# An antibody Fv against 7,8-dihydroneopterin aldolase

The binder covers a largely helical surface of 7,8-dihydroneopterin aldolase from Bacteroidota, bordered by loops and a stretch of strand. Arginines and glutamates lie there among smaller and nonpolar side chains.

Target sequence: MSTIKLKNIRTFSYHGCLIEEGKIGSDYAVNLTVDANLEESTLTDHLGDTVDYVHLNRIVVEEMAIRSQLLEHVAKRINTRVLAELPMVQKTIVEVSKINPPIGGDVESVTIKLKEYRYSKIMQ

Starting Fv: VH: QVQLVQSGAEVKKPGASVKVSCKAFGYLYAYQLIHWVRQAPGQGLEWVGWIIFQSGLTRYAQKFQGRVTMTRDTSISTAYMELSRLRSDDTAVYYCARDDQNIPGYPLHYWGQGTMVTVSS VL: DIQMTQSPSSVSASVGDRVTIACQASQSISNYLNWYQQRPGKAPQLLIYKASSLQSGVPSRFSGSGSGTDFTLTINSLQPEDFATYYCQQSFSYPWTFGGGTKLEIK

Predicted complex (target, then binder):
Amino acid sequence: MSTIKLKNIRTFSYHGCLIEEGKIGSDYAVNLTVDANLEESTLTDHLGDTVDYVHLNRIVVEEMAIRSQLLEHVAKRINTRVLAELPMVQKTIVEVSKINPPIGGDVESVTIKLKEYRYSKIMQ
Amino acid sequence: QVQLVQSGAEVKKPGASVKVSCKAFGYLYAYQLIHWVRQAPGQGLEWVGWIIFQSGLTRYAQKFQGRVTMTRDTSISTAYMELSRLRSDDTAVYYCARDDQNIPGYPLHYWGQGTMVTVSS
Amino acid sequence: DIQMTQSPSSVSASVGDRVTIACQASQSISNYLNWYQQRPGKAPQLLIYKASSLQSGVPSRFSGSGSGTDFTLTINSLQPEDFATYYCQQSFSYPWTFGGGTKLEIK
Repeated sequence: MSTIKLKNIRTFSYHGCLIEEGKIGSDYAVNLTVDANLEESTLTDHLGDTVDYVHLNRIVVEEMAIRSQLLEHVAKRINTRVLAELPMVQKTIVEVSKINPPIGGDVESVTIKLKEYRYSKIMQ
Repeated sequence: QVQLVQSGAEVKKPGASVKVSCKAFGYLYAYQLIHWVRQAPGQGLEWVGWIIFQSGLTRYAQKFQGRVTMTRDTSISTAYMELSRLRSDDTAVYYCARDDQNIPGYPLHYWGQGTMVTVSS
Repeated sequence: DIQMTQSPSSVSASVGDRVTIACQASQSISNYLNWYQQRPGKAPQLLIYKASSLQSGVPSRFSGSGSGTDFTLTINSLQPEDFATYYCQQSFSYPWTFGGGTKLEIK
């Protein structure tokens, strides 16, 4: 079991419940950590047999570009796509941080962390 | 043996809705995507969207947003695609398809036989 | 959206010929390019995934190459059963998009 981490993926996105959040936008930072079985890639040096971190980054960028009112909703979309599209991934953890959130006071960021496990590969 | 079996051909009038079914046989993964792809007569292939079978989470091509609804019934291993406000240019064969999670790059590995939907006055 | 441009739209060739079909993406898709064969009246079938990996059971006369924006499907020594339409498809970014198809007619 191996861990792959993408740190500090920066996006400008329009999440939030406030109308102004959907118009003005905010800076975001996303961390994505996946645990995967990479045994075949260590044997064959074949890109198709490993977790493609270009693909992981694309998932994050695409989902962050689709507005959600709740940060946990975009976090769920990211984790769900990772598990659906990268079947070797057993565990995924995403952290979505809104930088300088409009919540009053001097708050650097608000972070939602969502963890998801692959429990079953077969349903029937 | 993985197999996708679709409902039979349908003839509809403009403005109506159609609901196509896709019954999955064999195993399905927990995060299994079921895709829908259509093909107008004598033309190419067009991706409509997908549903994650177990959770029901969907993604639609923008062209179909607001007219397509994808659902599923996990108790009978069946996915559905409903297209509303039908127009004559919605006449096509509608395919369901899924990946094989052992094949990287998420190609559409398994395809249903297709369902012809004809929209005519 | 990523547009996939496929050429030629049709080709007529003889058994034993070498046929090359081109597919071009409007922006880089890395190697997230798949090829399908569709025989008349049938659903598409996967030939090649990730630009160059041959699907199990596909004859070795089929090969794929390319990365980025320019991709090629090659059939070496064309056979009668290869009469079909061929589609490329990108799986890099939603919406997933297909090329317009290449109809291969065997003499």

All structures here are computed rather than measured, and every statement about binding is a prediction drawn from a modelled interface. Numbering is sequential along each chain and follows no antibody scheme. Binder residues are marked VH or VL, and residues with neither mark belong to the target. Each variant is made from, and compared with, the template, meaning the best design so far.

## VH CDR1 and CDR2, with VL CDR3

What does VH L28I + VH Y31M + VH L33Y + VL S93D do to the starting design?

This variant is predicted to bind more weakly. In VH CDR1, an aromatic ring leaves position 31, another appears at 33, and the branch point of residue 28 moves toward the backbone. VL CDR3 gains a negative charge. Neither design can be placed reliably on the target, so contacts cannot explain the difference. The starting design remains the template.

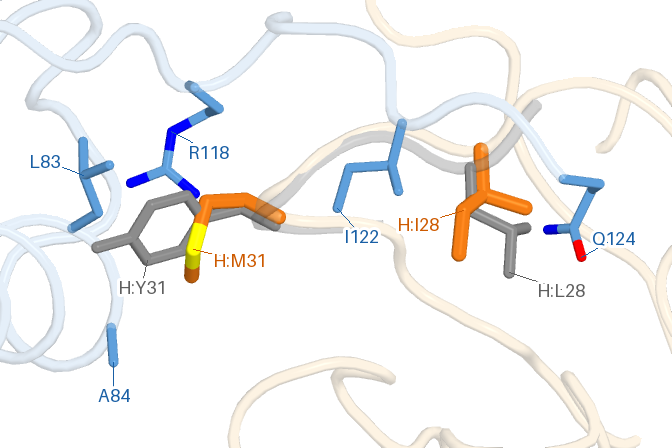
VH Y31M and VH L28I are shown near target Leu83, Ala84, Arg118, Ile122 and Gln124, with the old binder laid onto the new pose, old side chains gray, new ones orange and target residues blue. These views use one predicted model apiece and draw its polar contacts as dashes; the text goes by what most predictions agree on, which may be fewer bonds.

How does VH R59G + VL S93R fare?

The pair is expected to hurt and is dropped. It replaces a long, positive side chain in VH CDR2 with flexible glycine and adds an arginine to VL CDR3. Net charge is unchanged, and with the pose still uncertain, the decline cannot be traced to a particular interaction.

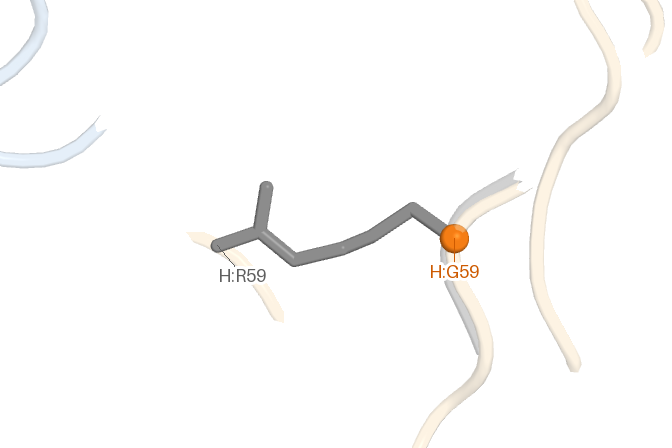
VH R59G is shown with the old binder laid onto the new pose and no target residue near enough to draw.

## The VL edge of the interface

What follows from VL Y32R + VL F92L?

The modelled interaction gets much stronger, and this variant becomes the template. The Fv now has a well-defined position on the target. VL Arg32, in CDR1, grazes Gly48, Asp52 and His55, while VL Leu92, in CDR3, makes a backbone hydrogen bond to Arg58.

Arginine plausibly suits the neighborhood of acidic Asp52. A backbone bond does not require leucine as such, so removing the bulky rings may simply let these loops settle. Neither mutation is tested alone, and both carry forward.

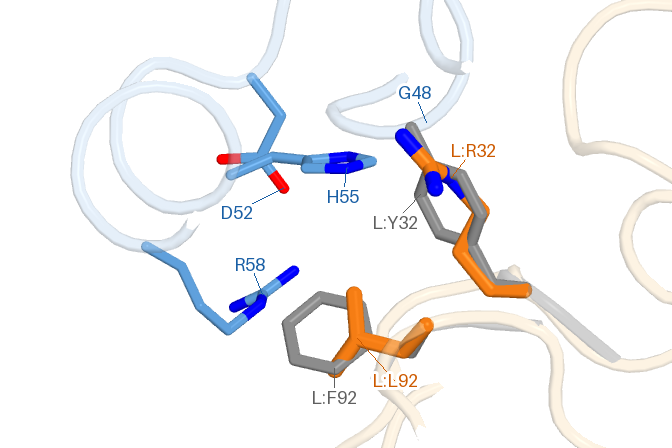
VL Y32R and VL F92L are shown with target Gly48, Asp52, His55 and Arg58, the old binder laid onto the new pose.

## VH against the helix bearing Thr80 and Ala84

What is the effect of VH L33I + VH S55D + VH P107G + VL S53T?

The combination is predicted to be beneficial, and all four mutations enter the template. In CDR2, VH Ser55 only brushes Thr80, whereas VH Asp55 rests against Lys76 and Thr80 and hydrogen-bonds to the latter. A carboxylate is a reasonable partner for a hydroxyl with a lysine nearby. VH Ile33 sits on Ala84, as the leucine does. VH position 107 and VL position 53 make no lasting target contact before or after.

The pose also shifts. VH Arg59 reaches Ile66, though it nears the like charge of Arg77, and VH Pro104 meets Pro87. Contacts of VH Ala30 with Tyr119, VH Tyr31 with Glu116 and VH Tyr106 with Glu85 disappear. The gain cannot be assigned to one mutation.

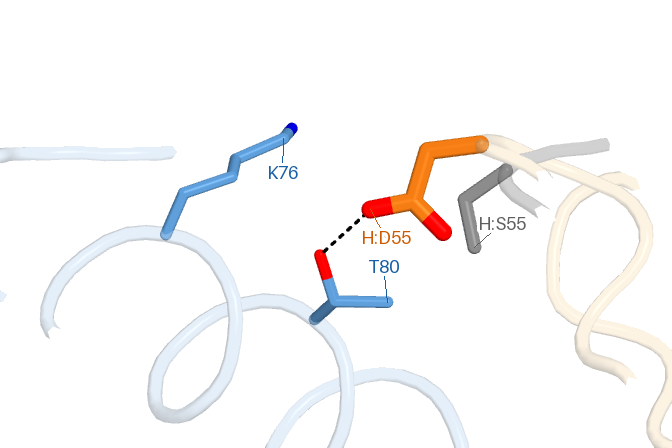
VH S55D is shown beside target Lys76 and Thr80.

## The contacts at Asp52 and Pro87

How does VH N102V + VL R32F compare with this template?

It is computed to be unfavorable and is not kept. In the template, VL Arg32 forms a salt bridge with Asp52, which uncharged phenylalanine merely skims. In CDR3, VH residue 102 has only a glancing contact with Pro87 as either asparagine or valine. The lost charge pair is the likeliest cause, and a regained contact between VH Ala30 and Tyr119 does not make up the difference.

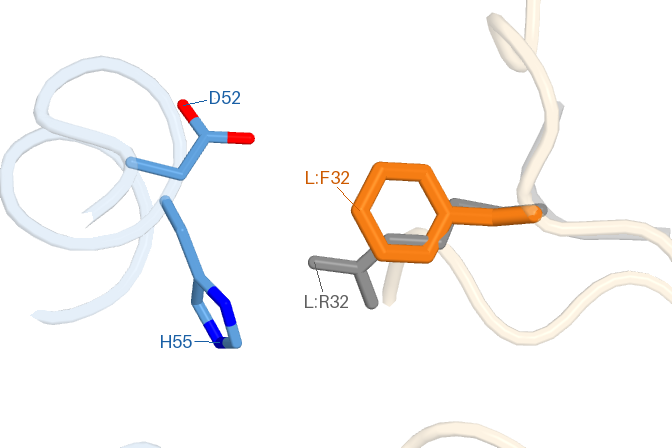
VL R32F is shown beside target Asp52 and His55.

## VH CDR1 and CDR2 across the helix

What happens with VH L28I + VH D55S?

Binding is predicted to be weaker, so the template stands. VH Leu28 lies against Met123, near the target's C terminus, but isoleucine finds no stable partner. VH Ser55 gives up the aspartate's hydrogen bond and its packing with Lys76, and hardly reaches Thr80. Either mutation could be responsible, even though VH Tyr31 picks up contact with Thr80.

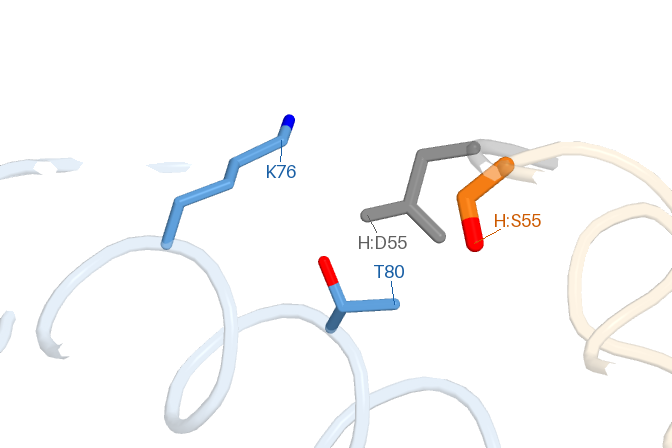
VH D55S is shown with target Lys76 and Thr80.

And what of VH L28I + VH I33L + VH D55S + VL S93N?

This set is expected to hurt a great deal and is discarded. The same losses recur at VH positions 28 and 55. VH Leu33 still meets Ala84, and VL Asn93 hydrogen-bonds to Arg58, where serine only grazes Arg58 and Glu62.

The Fv moves, however. VH Trp50 trades Arg81 for Glu85, VH Ile52 leaves Thr80, and VH Leu57 leaves Arg77. VH Tyr31 gains Thr80, and VH Arg59 forms a salt bridge with Glu85. The new polar bonds apparently do not repay the packing lost along the helix.

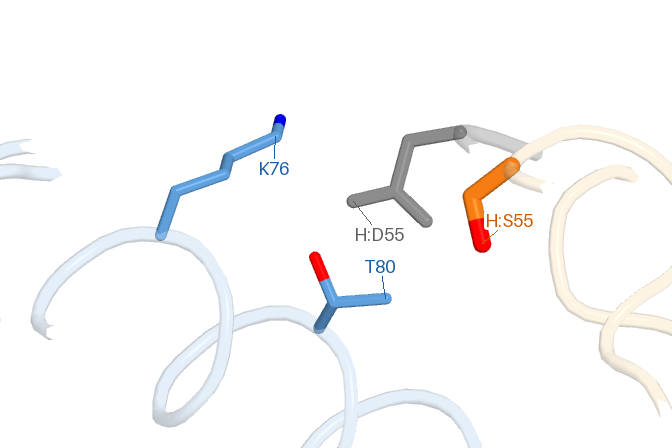
Target Lys76 and Thr80 are drawn next to VH D55S.

Where does VH L28I + VH I33L + VH L57R + VL L92D lead?

The modelled interaction gets much weaker, and the template is unchanged. The variant has no dependable pose, so only the old contacts offer clues. VH Leu57 lies across Arg77 and Thr80, and an arginine there would bring positive charge toward Arg77. Repulsion is plausible, but the residues facing Met123 and Ala84 change too, as does VL Leu92, which lightly touches Arg58.

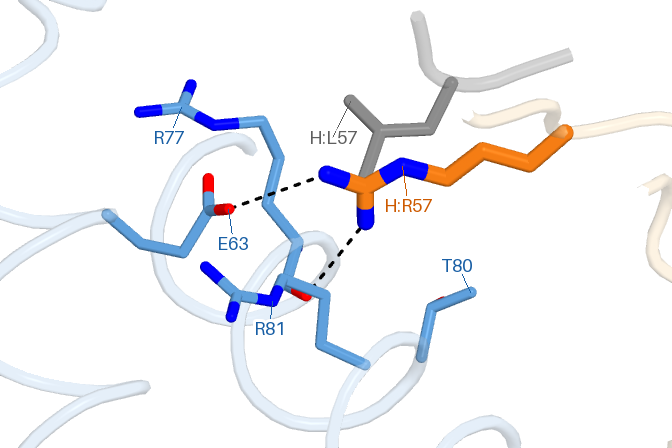
VH L57R is shown among target Glu63, Arg77, Thr80 and Arg81.

What does VH L28I + VH I33L + VH D55S + VL S93I yield?

It is predicted to be strongly deleterious and is set aside. The VH mutations again alter the partners of Met123, Ala84, Lys76 and Thr80, while VL position 93 becomes hydrophobic beside charged Arg58 and Glu62. No reliable placement emerges. The matching variant with VL Asn93 retains one, which suggests that a polar residue suits this spot better.

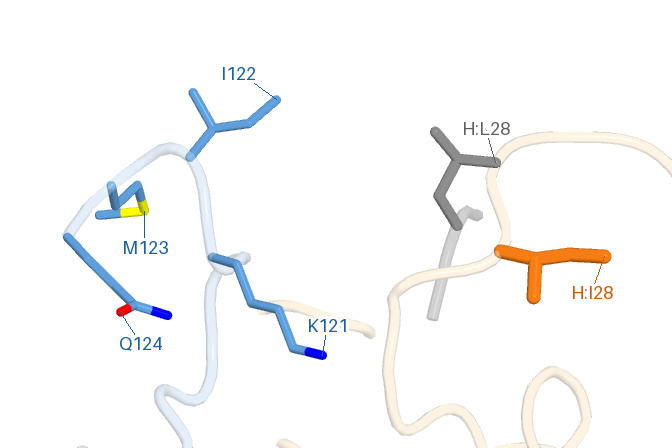
VH L28I is shown with target Lys121, Ile122, Met123 and Gln124.

How does VH I33L + VH D55S behave without other changes?

The variant is predicted to bind far more weakly and is not adopted. It restores the starting residues opposite Ala84 and Thr80, and the pose becomes uncertain. VH D55S does less harm when paired with VH L28I, so the shape of β-branched VH Ile33 probably matters. Context seems to matter as well, since an earlier template holds a defined pose with both VH Leu33 and VH Ser55.

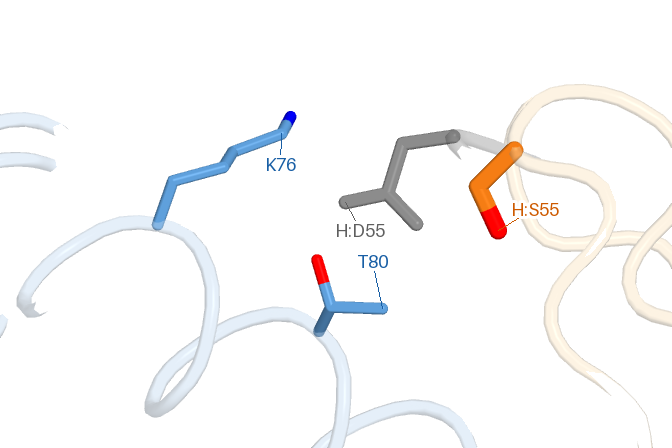
VH D55S appears alongside target Lys76 and Thr80.

What comes of VH Y31L + VH D55T?

The pair is computed to be highly unfavorable, and neither mutation is kept. In the template, VH Tyr31 spreads over Leu83, Ala84 and Arg118 and hydrogen-bonds to Glu116. Leucine has neither the broad ring nor the hydroxyl. At VH position 55, threonine offers less reach toward Lys76 and Thr80 than aspartate. Both explanations are inferences, because the variant cannot be positioned with confidence.

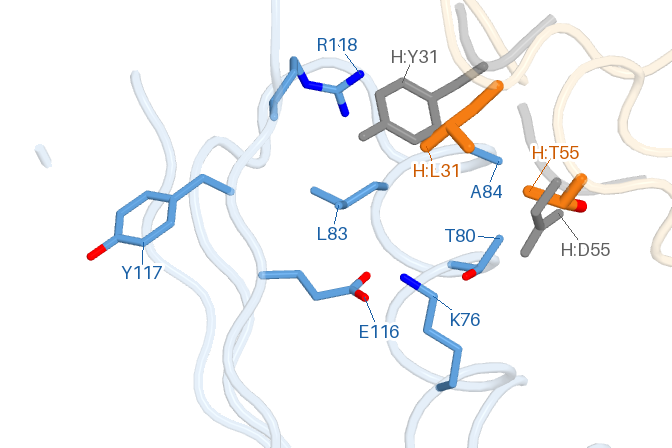
VH Y31L and VH D55T are shown with target Lys76, Thr80, Leu83, Ala84, Glu116, Tyr117 and Arg118.

## The VH loops around Thr80 and Glu116

How does the template respond to VH L28I + VH Q54K + VH D100N + VH I103L?

These mutations are expected to help, and they form the new template. VH Ile28 loses the contact with Met123. In CDR2, VH Lys54 brushes only Glu116, whereas glutamine also skims Lys76 and Thr80. Neither CDR3 position holds a target contact before or after.

The contacts do not explain the gain, although a more positive binder might suit the nearby glutamates. The result does show that VH L28I can be tolerated, despite its presence in several poorer variants.

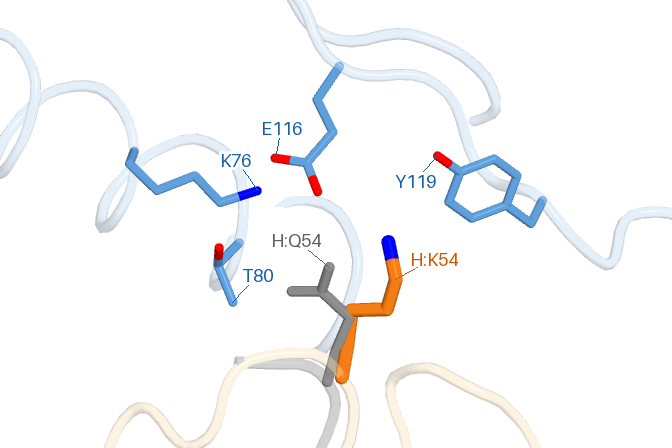
VH Q54K is shown with target Lys76, Thr80, Glu116 and Tyr119.

What difference does VH D55Q + VH D99N make?

This variant is predicted to bind more tightly and takes over as the template. VH Gln55 stays against Thr80 but lacks the aspartate's hydrogen bond, and VH residue 99, in CDR3, has no persistent target contact in either form. Elsewhere, VH Tyr31 gains packing with Glu116, and VL Arg32 is no longer close to the like charge of Arg58.

Neither the negative charge nor the hydrogen bond at VH position 55 therefore appears essential. Reaching Thr80 may be what counts, though the benefit could equally come from VH D99N.

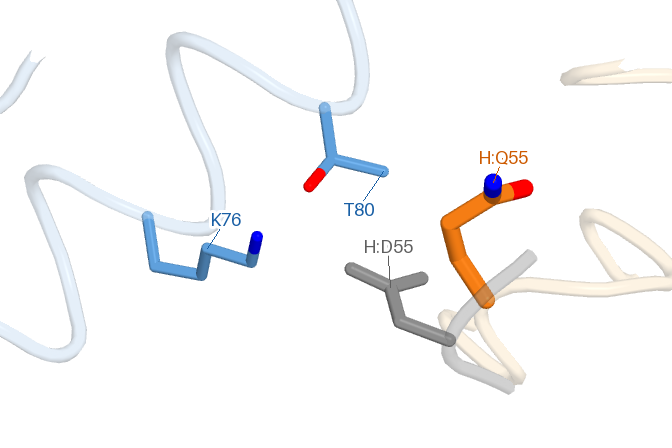
VH D55Q is shown beside target Lys76 and Thr80.

What results from VH Y31N + VH I52T + VH Q55I + VL Y94R?

The modelled interaction gets far weaker, so the template stays. No trustworthy pose remains. Asparagine is probably too small to replace VH Tyr31 across Thr80, Leu83, Ala84, Glu116 and Arg118, and threonine offers less nonpolar surface than VH Ile52 lays on Thr80 and Ala84. VH position 55 turns branched and hydrophobic opposite Thr80, while VL Tyr94, which grazes Arg81 and Glu85, gives way to a positive charge. Their separate effects are unknown.

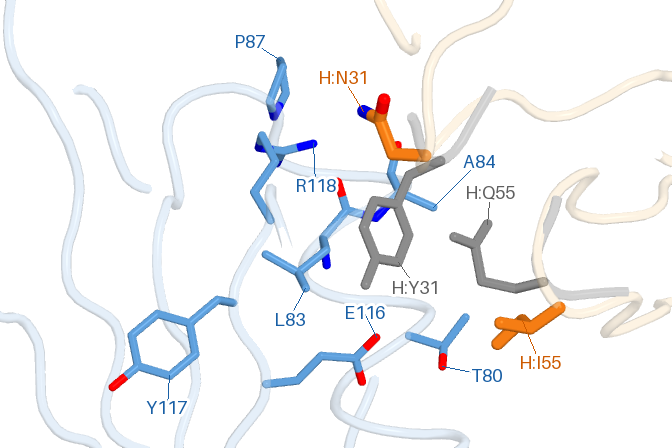
VH Y31N and VH Q55I are shown with target Thr80, Leu83, Ala84, Pro87, Glu116, Tyr117 and Arg118, the variant laid onto the earlier design's pose.

## The whole interface

The best design is the template produced by VH D55Q + VH D99N. It has a confidently modelled interface and is predicted to bind far more tightly than the starting Fv. Relative to that start, it carries L28I + L33I + Q54K + S55Q + D99N + D100N + I103L + P107G in VH and Y32R + S53T + F92L in VL.

Final Fv: VH: QVQLVQSGAEVKKPGASVKVSCKAFGYIYAYQIIHWVRQAPGQGLEWVGWIIFKQGLTRYAQKFQGRVTMTRDTSISTAYMELSRLRSDDTAVYYCARNNQNLPGYGLHYWGQGTMVTVSS VL: DIQMTQSPSSVSASVGDRVTIACQASQSISNRLNWYQQRPGKAPQLLIYKASTLQSGVPSRFSGSGSGTDFTLTINSLQPEDFATYYCQQSLSYPWTFGGGTKLEIK

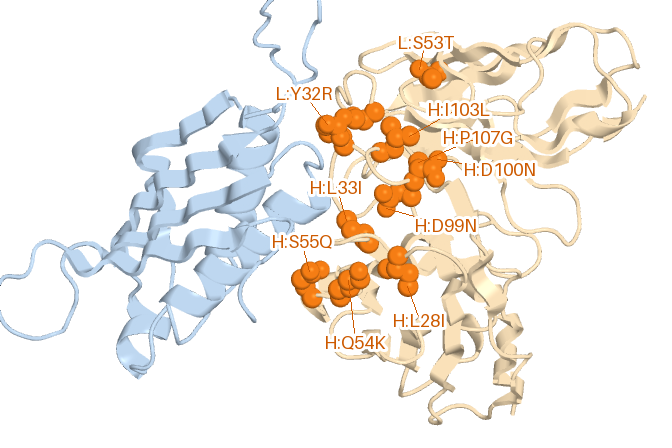
The whole final complex is shown with the target pale blue, the binder pale orange and side chains that differ from the start as orange spheres.

The predictions favor a binder that covers the helix from Arg77 to Glu85 with aromatic and aliphatic side chains. VH Tyr31 supplies a broad ring and a hydrogen bond to Glu116. VH Ile33 and VH Ile52 fit against small Ala84, with the latter also meeting Thr80. VH Trp50 lies on Arg81, VH Leu57 on Arg77 and Thr80, and VH Pro104 on Glu85 and Pro87. At VH position 55, the favored designs have a polar side chain long enough to rest on Thr80.

Around this center, they pair VH Arg59 with Glu63, despite the nearness of Arg77 and Arg81. They also keep arginine at VL position 32 and a backbone hydrogen bond between VL Leu92 and Arg58.

Because every variant combines mutations, the cautions are tentative. The predictions argue against shrinking VH Tyr31 or VH Ile52, returning VH positions 33 and 55 to leucine and serine, placing positive charge at VH position 57, and giving up packing along the helix for isolated polar bonds.